# Side-Chain Replacements in a Nanobody Directed at a HigA-Family Antidote Protein

The site examined here poses a mixed chemical problem. Aromatic and aliphatic side chains on helices and a connecting loop form a greasy surface, but an acidic residue, histidines and exposed backbone groups interrupt it. A binder must cover the grease without leaving the polar groups unpartnered.

The target was an addiction module antidote protein of the HigA family from unclassified Xanthomonadales, and the sequence shown may be one domain of it. HigA proteins are the antitoxin halves of toxin–antitoxin modules. The binder was a nanobody (VHH). All structures and outcomes below are computed by a structural model, not measured; they are plausible, but no experiment has tested them.

Target sequence: MATINKQRPPVHPGDILAEEFLLPMHMSQYRLAKECQMSPRHVNELVKRLRAVTAPTALALGKFFGVDPQWWMNLQSHYELELARRSTVVAKKVARVKPFANAA

Starting nanobody sequence: QVQLQESGGGLVQSGGSLRLSCAASRNDLKVLVMGWYRQAPGNQRELVASIIPNGLTSYVDSVKGRFTISRDIAENTVYLQMNSLNPEDTAVYYCKGSYISSYGYHVYWGKGTQVTVSS

The two are predicted to dock like this:
């Protein structure tokens, strides 16, 4: 019941960075920034869901944590698509789009 | 969906050892972030140990030197070796796995296994 009535934001790559890497490893945002050649503000904005993961950031995070950089790009793409699906403006535009109906 | 099944819990006297196991039913462990969490009555669930895909491990301070997380990629199983147990380690221990795919972020929890350490 409660979960049906609550709208939770789509999972942002920053949420994963904080919850799956920084928190379990007891790593500060400051240390991550230094290790990945990013400013502390950049890391803070990622964790706060205010900045997208770009390919350069994905490469840095991937190398540092030993994960495929594609993971970070996949999270970003999924977040953007989910956010767009929840947008009424986007939904109205997409509703006008017709499937390609070329007969087989 | 991934199913995680814990085993190895039980009663043990103070100073004793237990080895917990968490078998994953699907995904390859080398692509999962795996962790052990515990929850004692009246407390919030807390992280105990984690291992990330590249094999790096981390531990909460209260278990460092006593607990070891490891994995067997071939058996798709994660372990928690718990030595020098004391009554404060009494809790339900949960295995957590998380996975990042082109379809997003996936989190899986086991059902938990009880560890009771008697004085």
């Amino acid at each position: 019941m409660a979960t049906i009535n609550k709208q939770r934001p789509p999972v942002h790559p920053g949420d994963i960075l904080a919850e799956e890497f920084l928190l379990p490893m007891h790593m500060s945002q400051y240390r991550l920034a230094k290790e990945c050649q990013m400013s502390p503000r950049h890391v803070n904005e990622l964790v706060k869901r205010l900045r997208a993961v770009t390919a350069p950031t994905a490469l840095a995070l991937g190398k540092f944590f030993g994960v495929d950089p594609q993971w970070w790009m996949n999270l970003q793409s999924h977040y953007e698509l989910e956010l767009a699906r929840r947008s009424t403006v986007v939904a109205k535009k997409v509703a006008r789009v017709k499937p390609f109906a070329n007969a087989a | 969906q991934v199913q995680l099944q814990e085993s190895g819990g039980g009663l043990v006297q103070s100073g004793g050892s237990l080895r917990l196991s968490c078998a994953a039913s699907r995904n390859d462990l080398k692509v999962l972030v795996m962790g052990w969490y515990r929850q004692a009555p009246g407390n919030q669930r807390e992280l105990v140990a984690s291992i990330i895909p590249n094999g790096l491990t981390s531990y909460v301070d209260s278990v460092k030197g006593r607990f070891t997380i490891s994995r067997d990629i071939a058996e798709n199983t994660v372990y928690l070796q718990m030595n020098s147990l004391n009554p404060e380690d009494t809790a339900v221990y949960y295995c957590k796995g998380s996975y990042i795919s082109s379809y997003g972020y996936h989190v899986y929890w086991g059902k938990g296994t009880q560890v009771t350490v008697s004085s």

Numbering is sequential along each chain, not an antibody scheme. In the starting model, CDR2 of the binder covered the target's F21, M25, F65 and V67 with I52, P53, N54 and L56. CDR3 supplied K96, S98 and Y105 to the target's acidic E20, while I100 lay against W71 and L75. Each variant below was compared with the working design, meaning the best design up to that point.

## G104→S

Replacement of G104, in CDR3, by serine gave a large predicted gain, and S104 was carried forward. The glycine had made only slight contact with the target's L75 and H78. In the variant, the backbone of S104 hydrogen-bonded to W71, and the modelled pose shifted. Binder L32 now met F21 and W71, and the S50 side chain bonded to the backbone of P24, although I100 lost L75. Serine has a less flexible backbone than glycine, which may have helped to steady the loop.

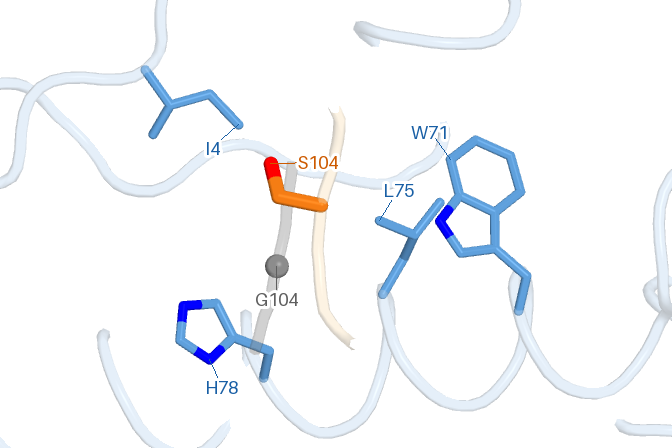
Close-up of G104→S, with the old side chain in gray, the new one in orange and the target's I4, W71, L75 and H78 in blue. The close-ups each come from a single predicted structure, whose polar contacts are dashed; the text goes by what most predictions agree on, which may be fewer bonds.

## V33→L/N54→S

This pair, in CDR1 and CDR2, outperformed the working design in silico, and both replacements were kept. V33 had rested against the target's E20 and F21; L33 turned to P24 instead. N54 and S54 both used their side chains to bond to the backbone of F64 and both touched F65, but S54 added a backbone-to-backbone hydrogen bond with F65. Y105 lost its bond to E20. The replacements were not tested apart, so neither can be credited alone.

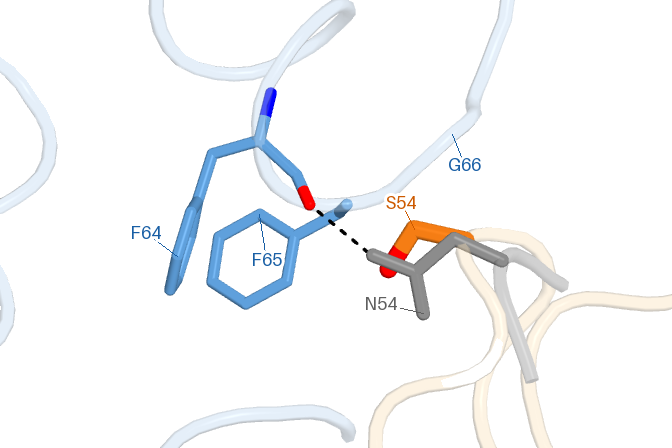
Close-up of N54→S with the target's F64, F65 and G66.

## I100→Y/Y103→L

Two CDR3 replacements were predicted to be tolerated, with no clear change, and the working design stood. I100 had covered the target's V67 and W71. Y100 kept both and added D68, including a side-chain hydrogen bond to its backbone. L103 met N74 and H78 just as Y103 had. The contacts do not explain why the added bond brought no predicted benefit.

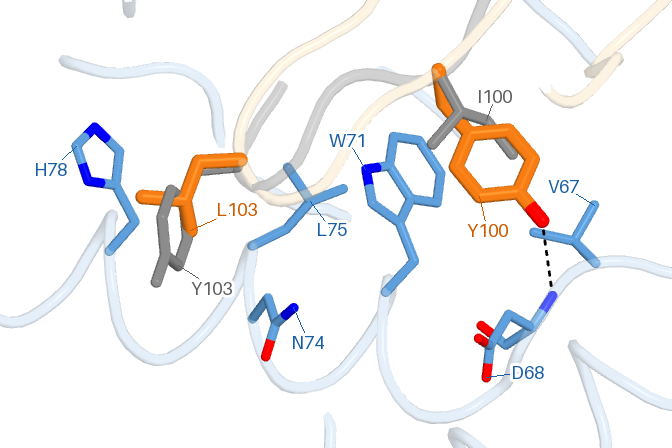
Close-up of I100→Y/Y103→L with the target's V67, D68, W71, N74, L75 and H78.

## I52→V

Trimming this CDR2 side chain was predicted to be advantageous, and V52 joined the working design. Both residues touched the target's F21, M25 and F65, so the direct contacts were unchanged. The differences lay nearby: binder L32 and P53 now reached V67, and L56 reached F64. Valine is slightly smaller than isoleucine, and that may have let its neighbors settle closer to the target.

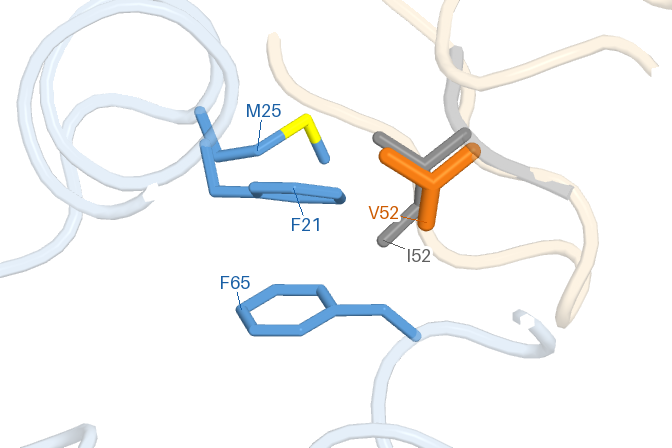
Close-up of I52→V with the target's F21, M25 and F65.

## S102→D/Y103→A/S104→Q

This CDR3 triple underperformed in silico and was not carried forward. The backbone of S102 had bonded to the target's N74, but D102 held no steady contact. A103 kept N74 but lost the H78 contact of Y103. Q104 lost the backbone bond to W71 that S104 had made. Binder L32 also came away from E20 and F21. Alanine offers far less surface than tyrosine, a likely contributor, but the three effects cannot be separated.

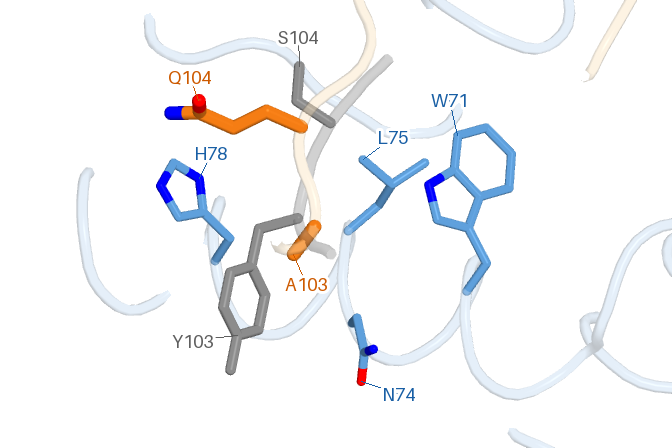
Close-up of Y103→A/S104→Q with the target's W71, N74, L75 and H78.

## S54→Y

A tyrosine at this CDR2 position was predicted to be severely damaging, so S54 stayed. The serine had bonded through its side chain to the backbone of the target's F64, paired backbone to backbone with F65, and touched the F65 side chain. With Y54, the model could not place the complex reliably, so no replacement contacts can be described. Tyrosine is much bulkier than serine, and the space here may be too small for it.

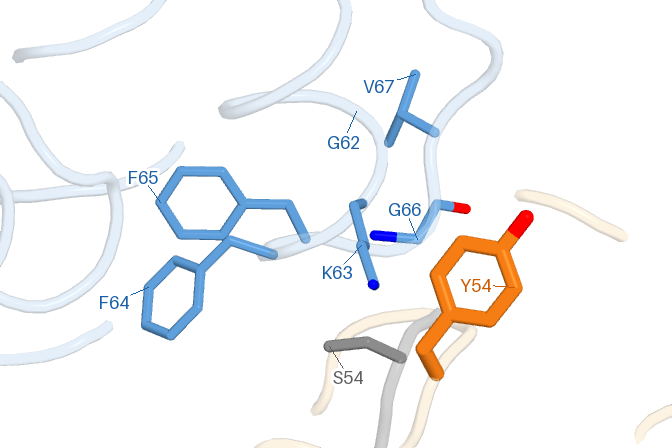
S54→Y laid onto the earlier design's pose, with the target's G62, K63, F64, F65, G66 and V67.

## V107→T

Predicted affinity was essentially unchanged by this CDR3 replacement, and V107 was retained. Valine and threonine are similar in size, and each made only marginal contact with the target's E20. The modelled salt bridge between binder K96 and E20 disappeared, yet the prediction did not worsen. That bridge may therefore contribute less than its charges suggest, though one variant cannot settle the point.

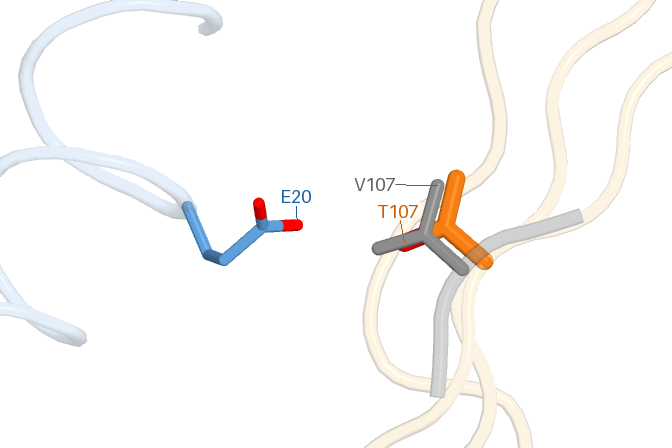
Close-up of V107→T with the target's E20.

## L32→F

Phenylalanine at this CDR1 position brought a large predicted loss, and L32 was restored. The leucine had sat among the target's E20, F21, V67 and W71, whereas F32 held no steady contact with any of them. Binder L33 gained E20, but Y103 lost H78. Although phenylalanine is also hydrophobic, it is larger than leucine and may not have fitted among the neighboring side chains present in this design.

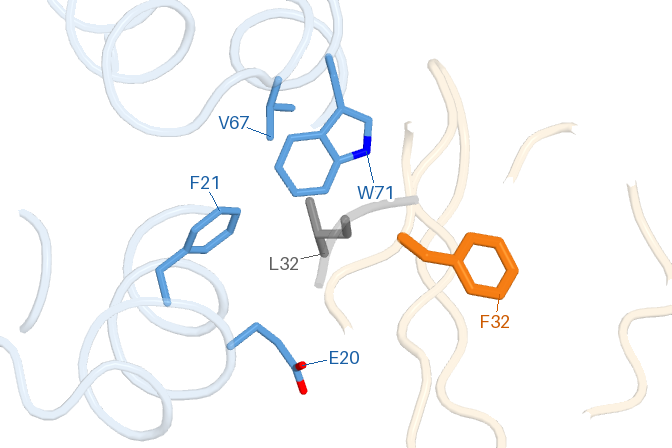
Close-up of L32→F with the target's E20, F21, V67 and W71.

## L56→K/S98→I

This pairing of CDR2 and CDR3 replacements was predicted to be damaging, and neither was adopted. L56 had covered the target's M25 and F64; K56 kept only F64. S98 had hydrogen-bonded to E20, while I98 merely lay against it. Binder L32 lost E20, F21 and V67, although M34 gained F21. A charged lysine is poorly suited to a greasy surface, and isoleucine cannot replace serine's hydrogen bond; either change could underlie the loss.

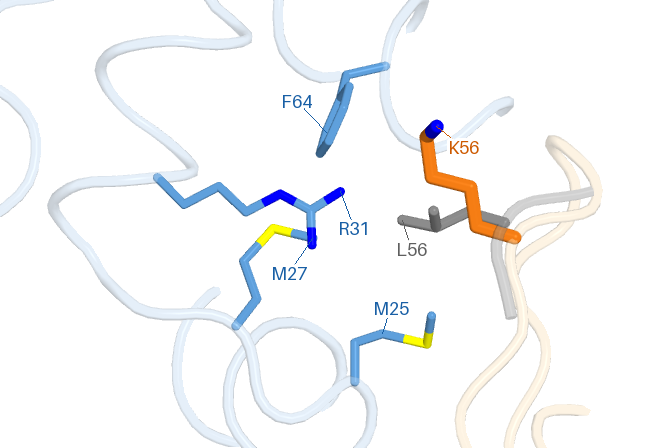
Close-up of L56→K with the target's M25, M27, R31 and F64.

## L32→T/S58→K

Predicted affinity fell sharply with this CDR1 and CDR2 pair, and the working design was unchanged. T32 kept the target's V67 but lost E20, F21 and W71. S58 had used its side chain to bond to H26 and to the backbone of M25; K58 still touched both residues but formed neither bond. Binder L47 and S50 also drew away from P24, and V52 from F21. Threonine is smaller and more polar than leucine, which may have weakened the greasy contact, but the share owed to K58 is unknown.

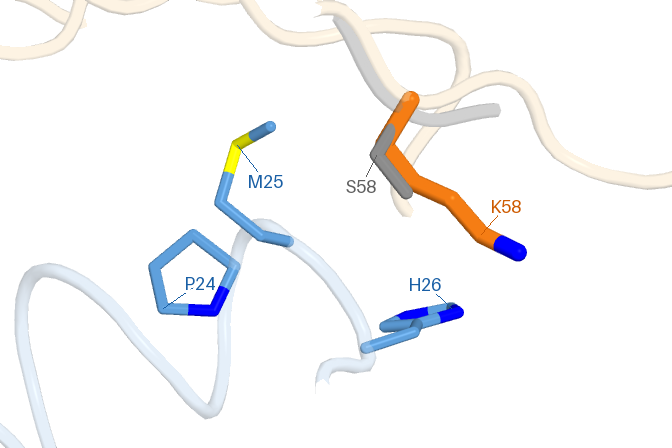
Close-up of S58→K with the target's P24, M25 and H26.

## S101→L

Leucine at this CDR3 position was predicted to be tolerated, with little change, and S101 remained. Both residues made the same contact, a backbone hydrogen bond to the target's W71. Since the backbone supplies that bond, the change of side chain may matter little here.

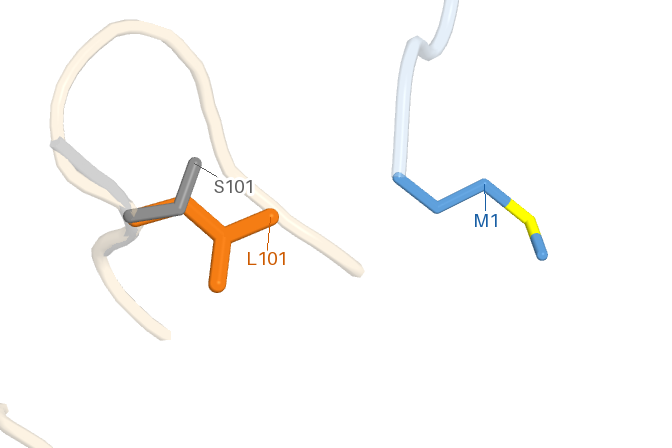
Close-up of S101→L with the target's M1.

## S54→V

Valine at position 54 was strongly disfavored in silico, and the serine was kept. V54 still touched the target's F65 but lost both the side-chain bond to the backbone of F64 and the backbone pairing with F65. Elsewhere, binder L32 lost V67, L47 lost H26 and V52 lost F21. Valine is compact but has no polar group to replace the serine hydroxyl, a probable part of the loss.

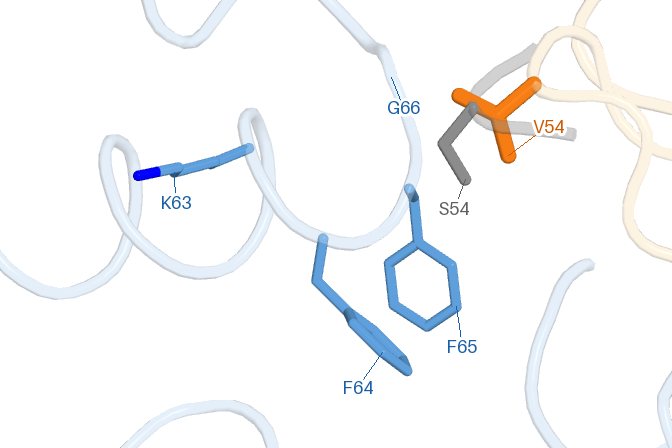
Close-up of S54→V with the target's K63, F64, F65 and G66.

## S104→V

This CDR3 replacement underperformed in silico, so S104 stayed in place. V104 made only faint contact with the target's W71 and lost the backbone bond formed by S104. The neighboring backbone bonds rearranged too: S101 lost W71, while S102 exchanged N74 for W71. Valine's branched, nonpolar side chain may suit this stretch of loop less well, but the contacts show only that the bonding pattern changed.

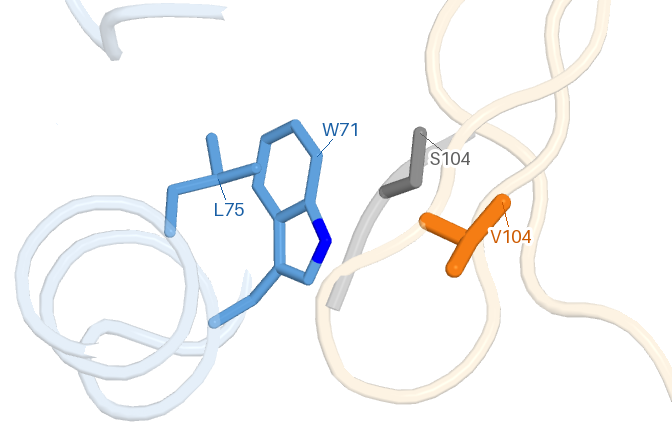
Close-up of S104→V with the target's W71 and L75.

## S104→Y

Tyrosine at the same position left predicted affinity about level, and the working design again stood. Y104 kept the backbone hydrogen bond to the target's W71. Its large aromatic side chain added no lasting contact, which may be why the prediction hardly moved.

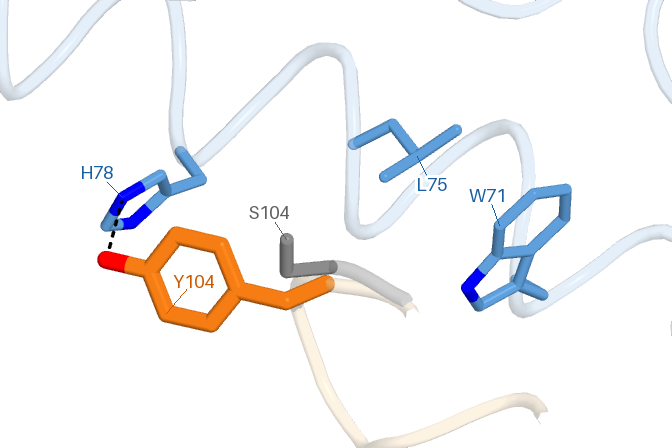
Close-up of S104→Y with the target's W71, L75 and H78.

## L32→F/P53→A/I100→A

This triple, spanning all three CDRs, outperformed the working design in silico, and all three replacements were carried forward. F32 now met the target's E20, F21, V67 and W71, the same residues as L32. A53 kept G66 but gave up V67, A100 still touched W71, and V52 lost F21. Phenylalanine alone had been predicted to be damaging. The smaller alanines may have made room for it, although the variant does not show which one mattered.

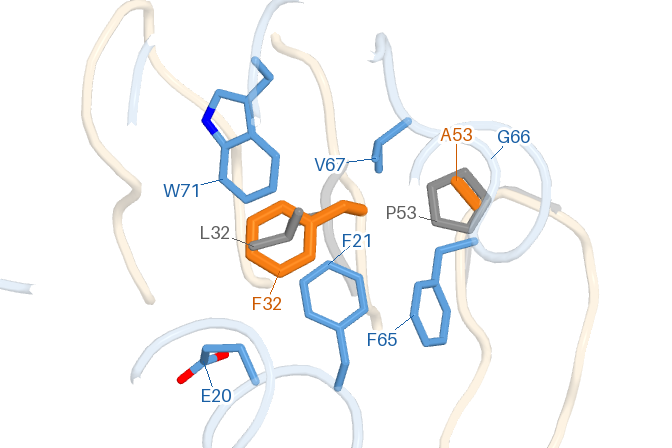
Close-up of L32→F/P53→A with the target's E20, F21, F65, G66, V67 and W71.

## S50→T/Y59→F

These two CDR2 replacements were predicted to be neutral and were not adopted. T50 reproduced the contacts of S50, touching the target's P24 and bonding through its side chain to the P24 backbone. Y59 and F59 each made slight contact with H26. Binder S98 lost its hydrogen bond to E20 while Y105 gained one, an exchange that may explain the level result.

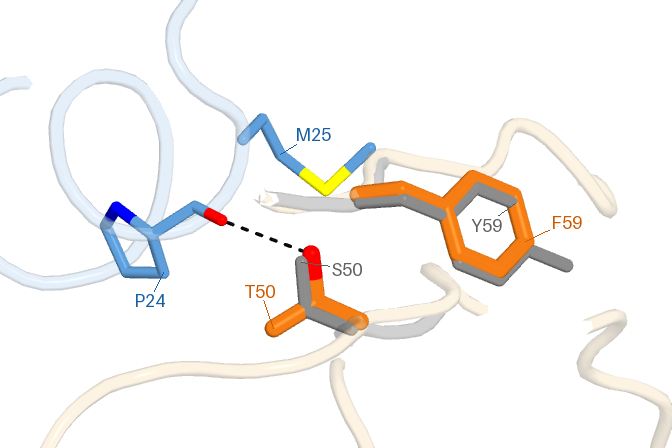
Close-up of S50→T/Y59→F with the target's P24 and M25.

## Y103→H

Histidine at this CDR3 position was predicted to perform about as well as tyrosine, and Y103 was retained. Both touched the target's N74 and H78. Histidine is smaller but also aromatic, which may be enough for this shallow set of contacts.

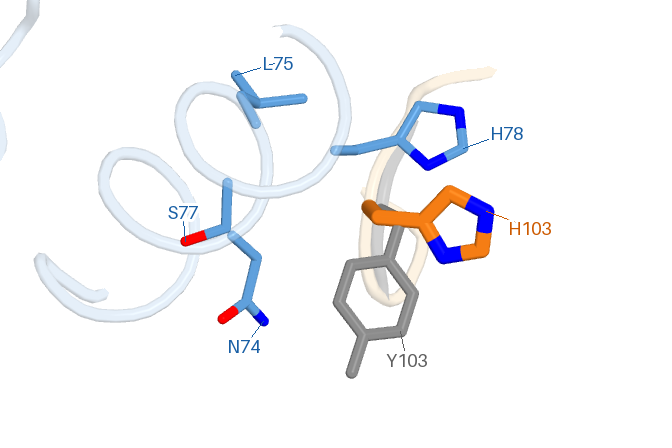
Close-up of Y103→H with the target's N74, L75, S77 and H78.

## S104→T

Threonine in place of S104 was predicted to make no real difference, and the serine stayed. T104 kept the backbone hydrogen bond to the target's W71. The two side chains are both small and carry a hydroxyl, consistent with the level prediction.

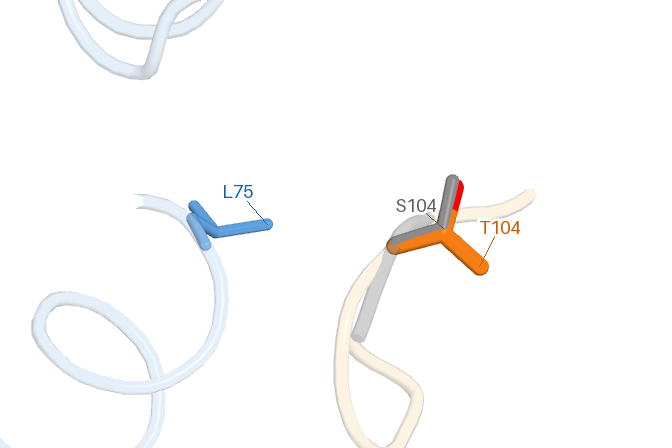
Close-up of S104→T with the target's L75.

## The Resulting Design

The best design overall was the one reached with L32→F/P53→A/I100→A, which also carried V33→L, I52→V, N54→S and G104→S. It was predicted to be far better than the starting nanobody, with a confidently modelled interface.

Final nanobody sequence: QVQLQESGGGLVQSGGSLRLSCAASRNDLKVFLMGWYRQAPGNQRELVASIVASGLTSYVDSVKGRFTISRDIAENTVYLQMNSLNPEDTAVYYCKGSYASSYSYHVYWGKGTQVTVSS

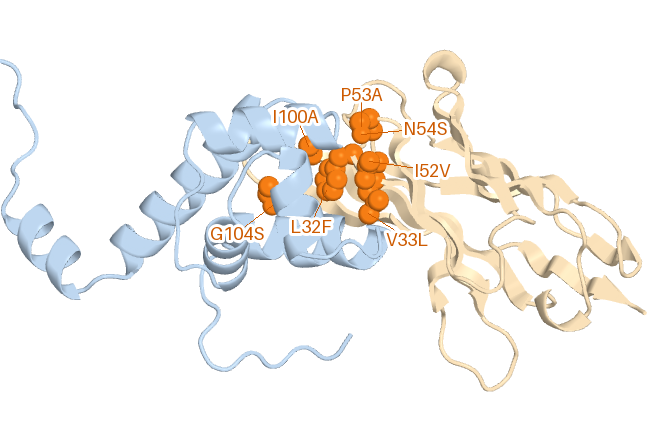
The whole final complex, with the target in pale blue, the binder in pale orange and the side chains that differ from the start as orange spheres.

## What This Target Wants from a Binder

The predictions favor a small, polar side chain at position 54, facing the target's F64 and F65. Tyrosine and valine there were each strongly disfavored on their own, so both bulk and loss of polarity are best avoided. Serine replaced asparagine only alongside V33→L, so its advantage over asparagine is unproven.

Position 104 appears to matter mainly through its backbone bond to W71. Serine, threonine and tyrosine kept that bond and ranked level; valine lost it and fell behind, as did glutamine within a triple. Glycine was much the weaker choice when compared directly with serine.

Position 32 calls for a hydrophobic side chain among E20, F21, V67 and W71, but its size must suit its neighbors. Phenylalanine was favored only together with alanine at 53 and 100, and threonine failed alongside S58→K. At position 52, valine was preferred to isoleucine.

Around M25, F64 and H26, leucine at 56 and serine at 58 remain the safer choices, since lysine at either was disfavored, though never in isolation. An aromatic residue at 103 suits N74 and H78, with tyrosine and histidine ranking level; leucine was tolerated in a pair. E20 favors polar or positively charged partners such as S98, Y105 and K96, yet the predictions did not depend on any single one of these bonds.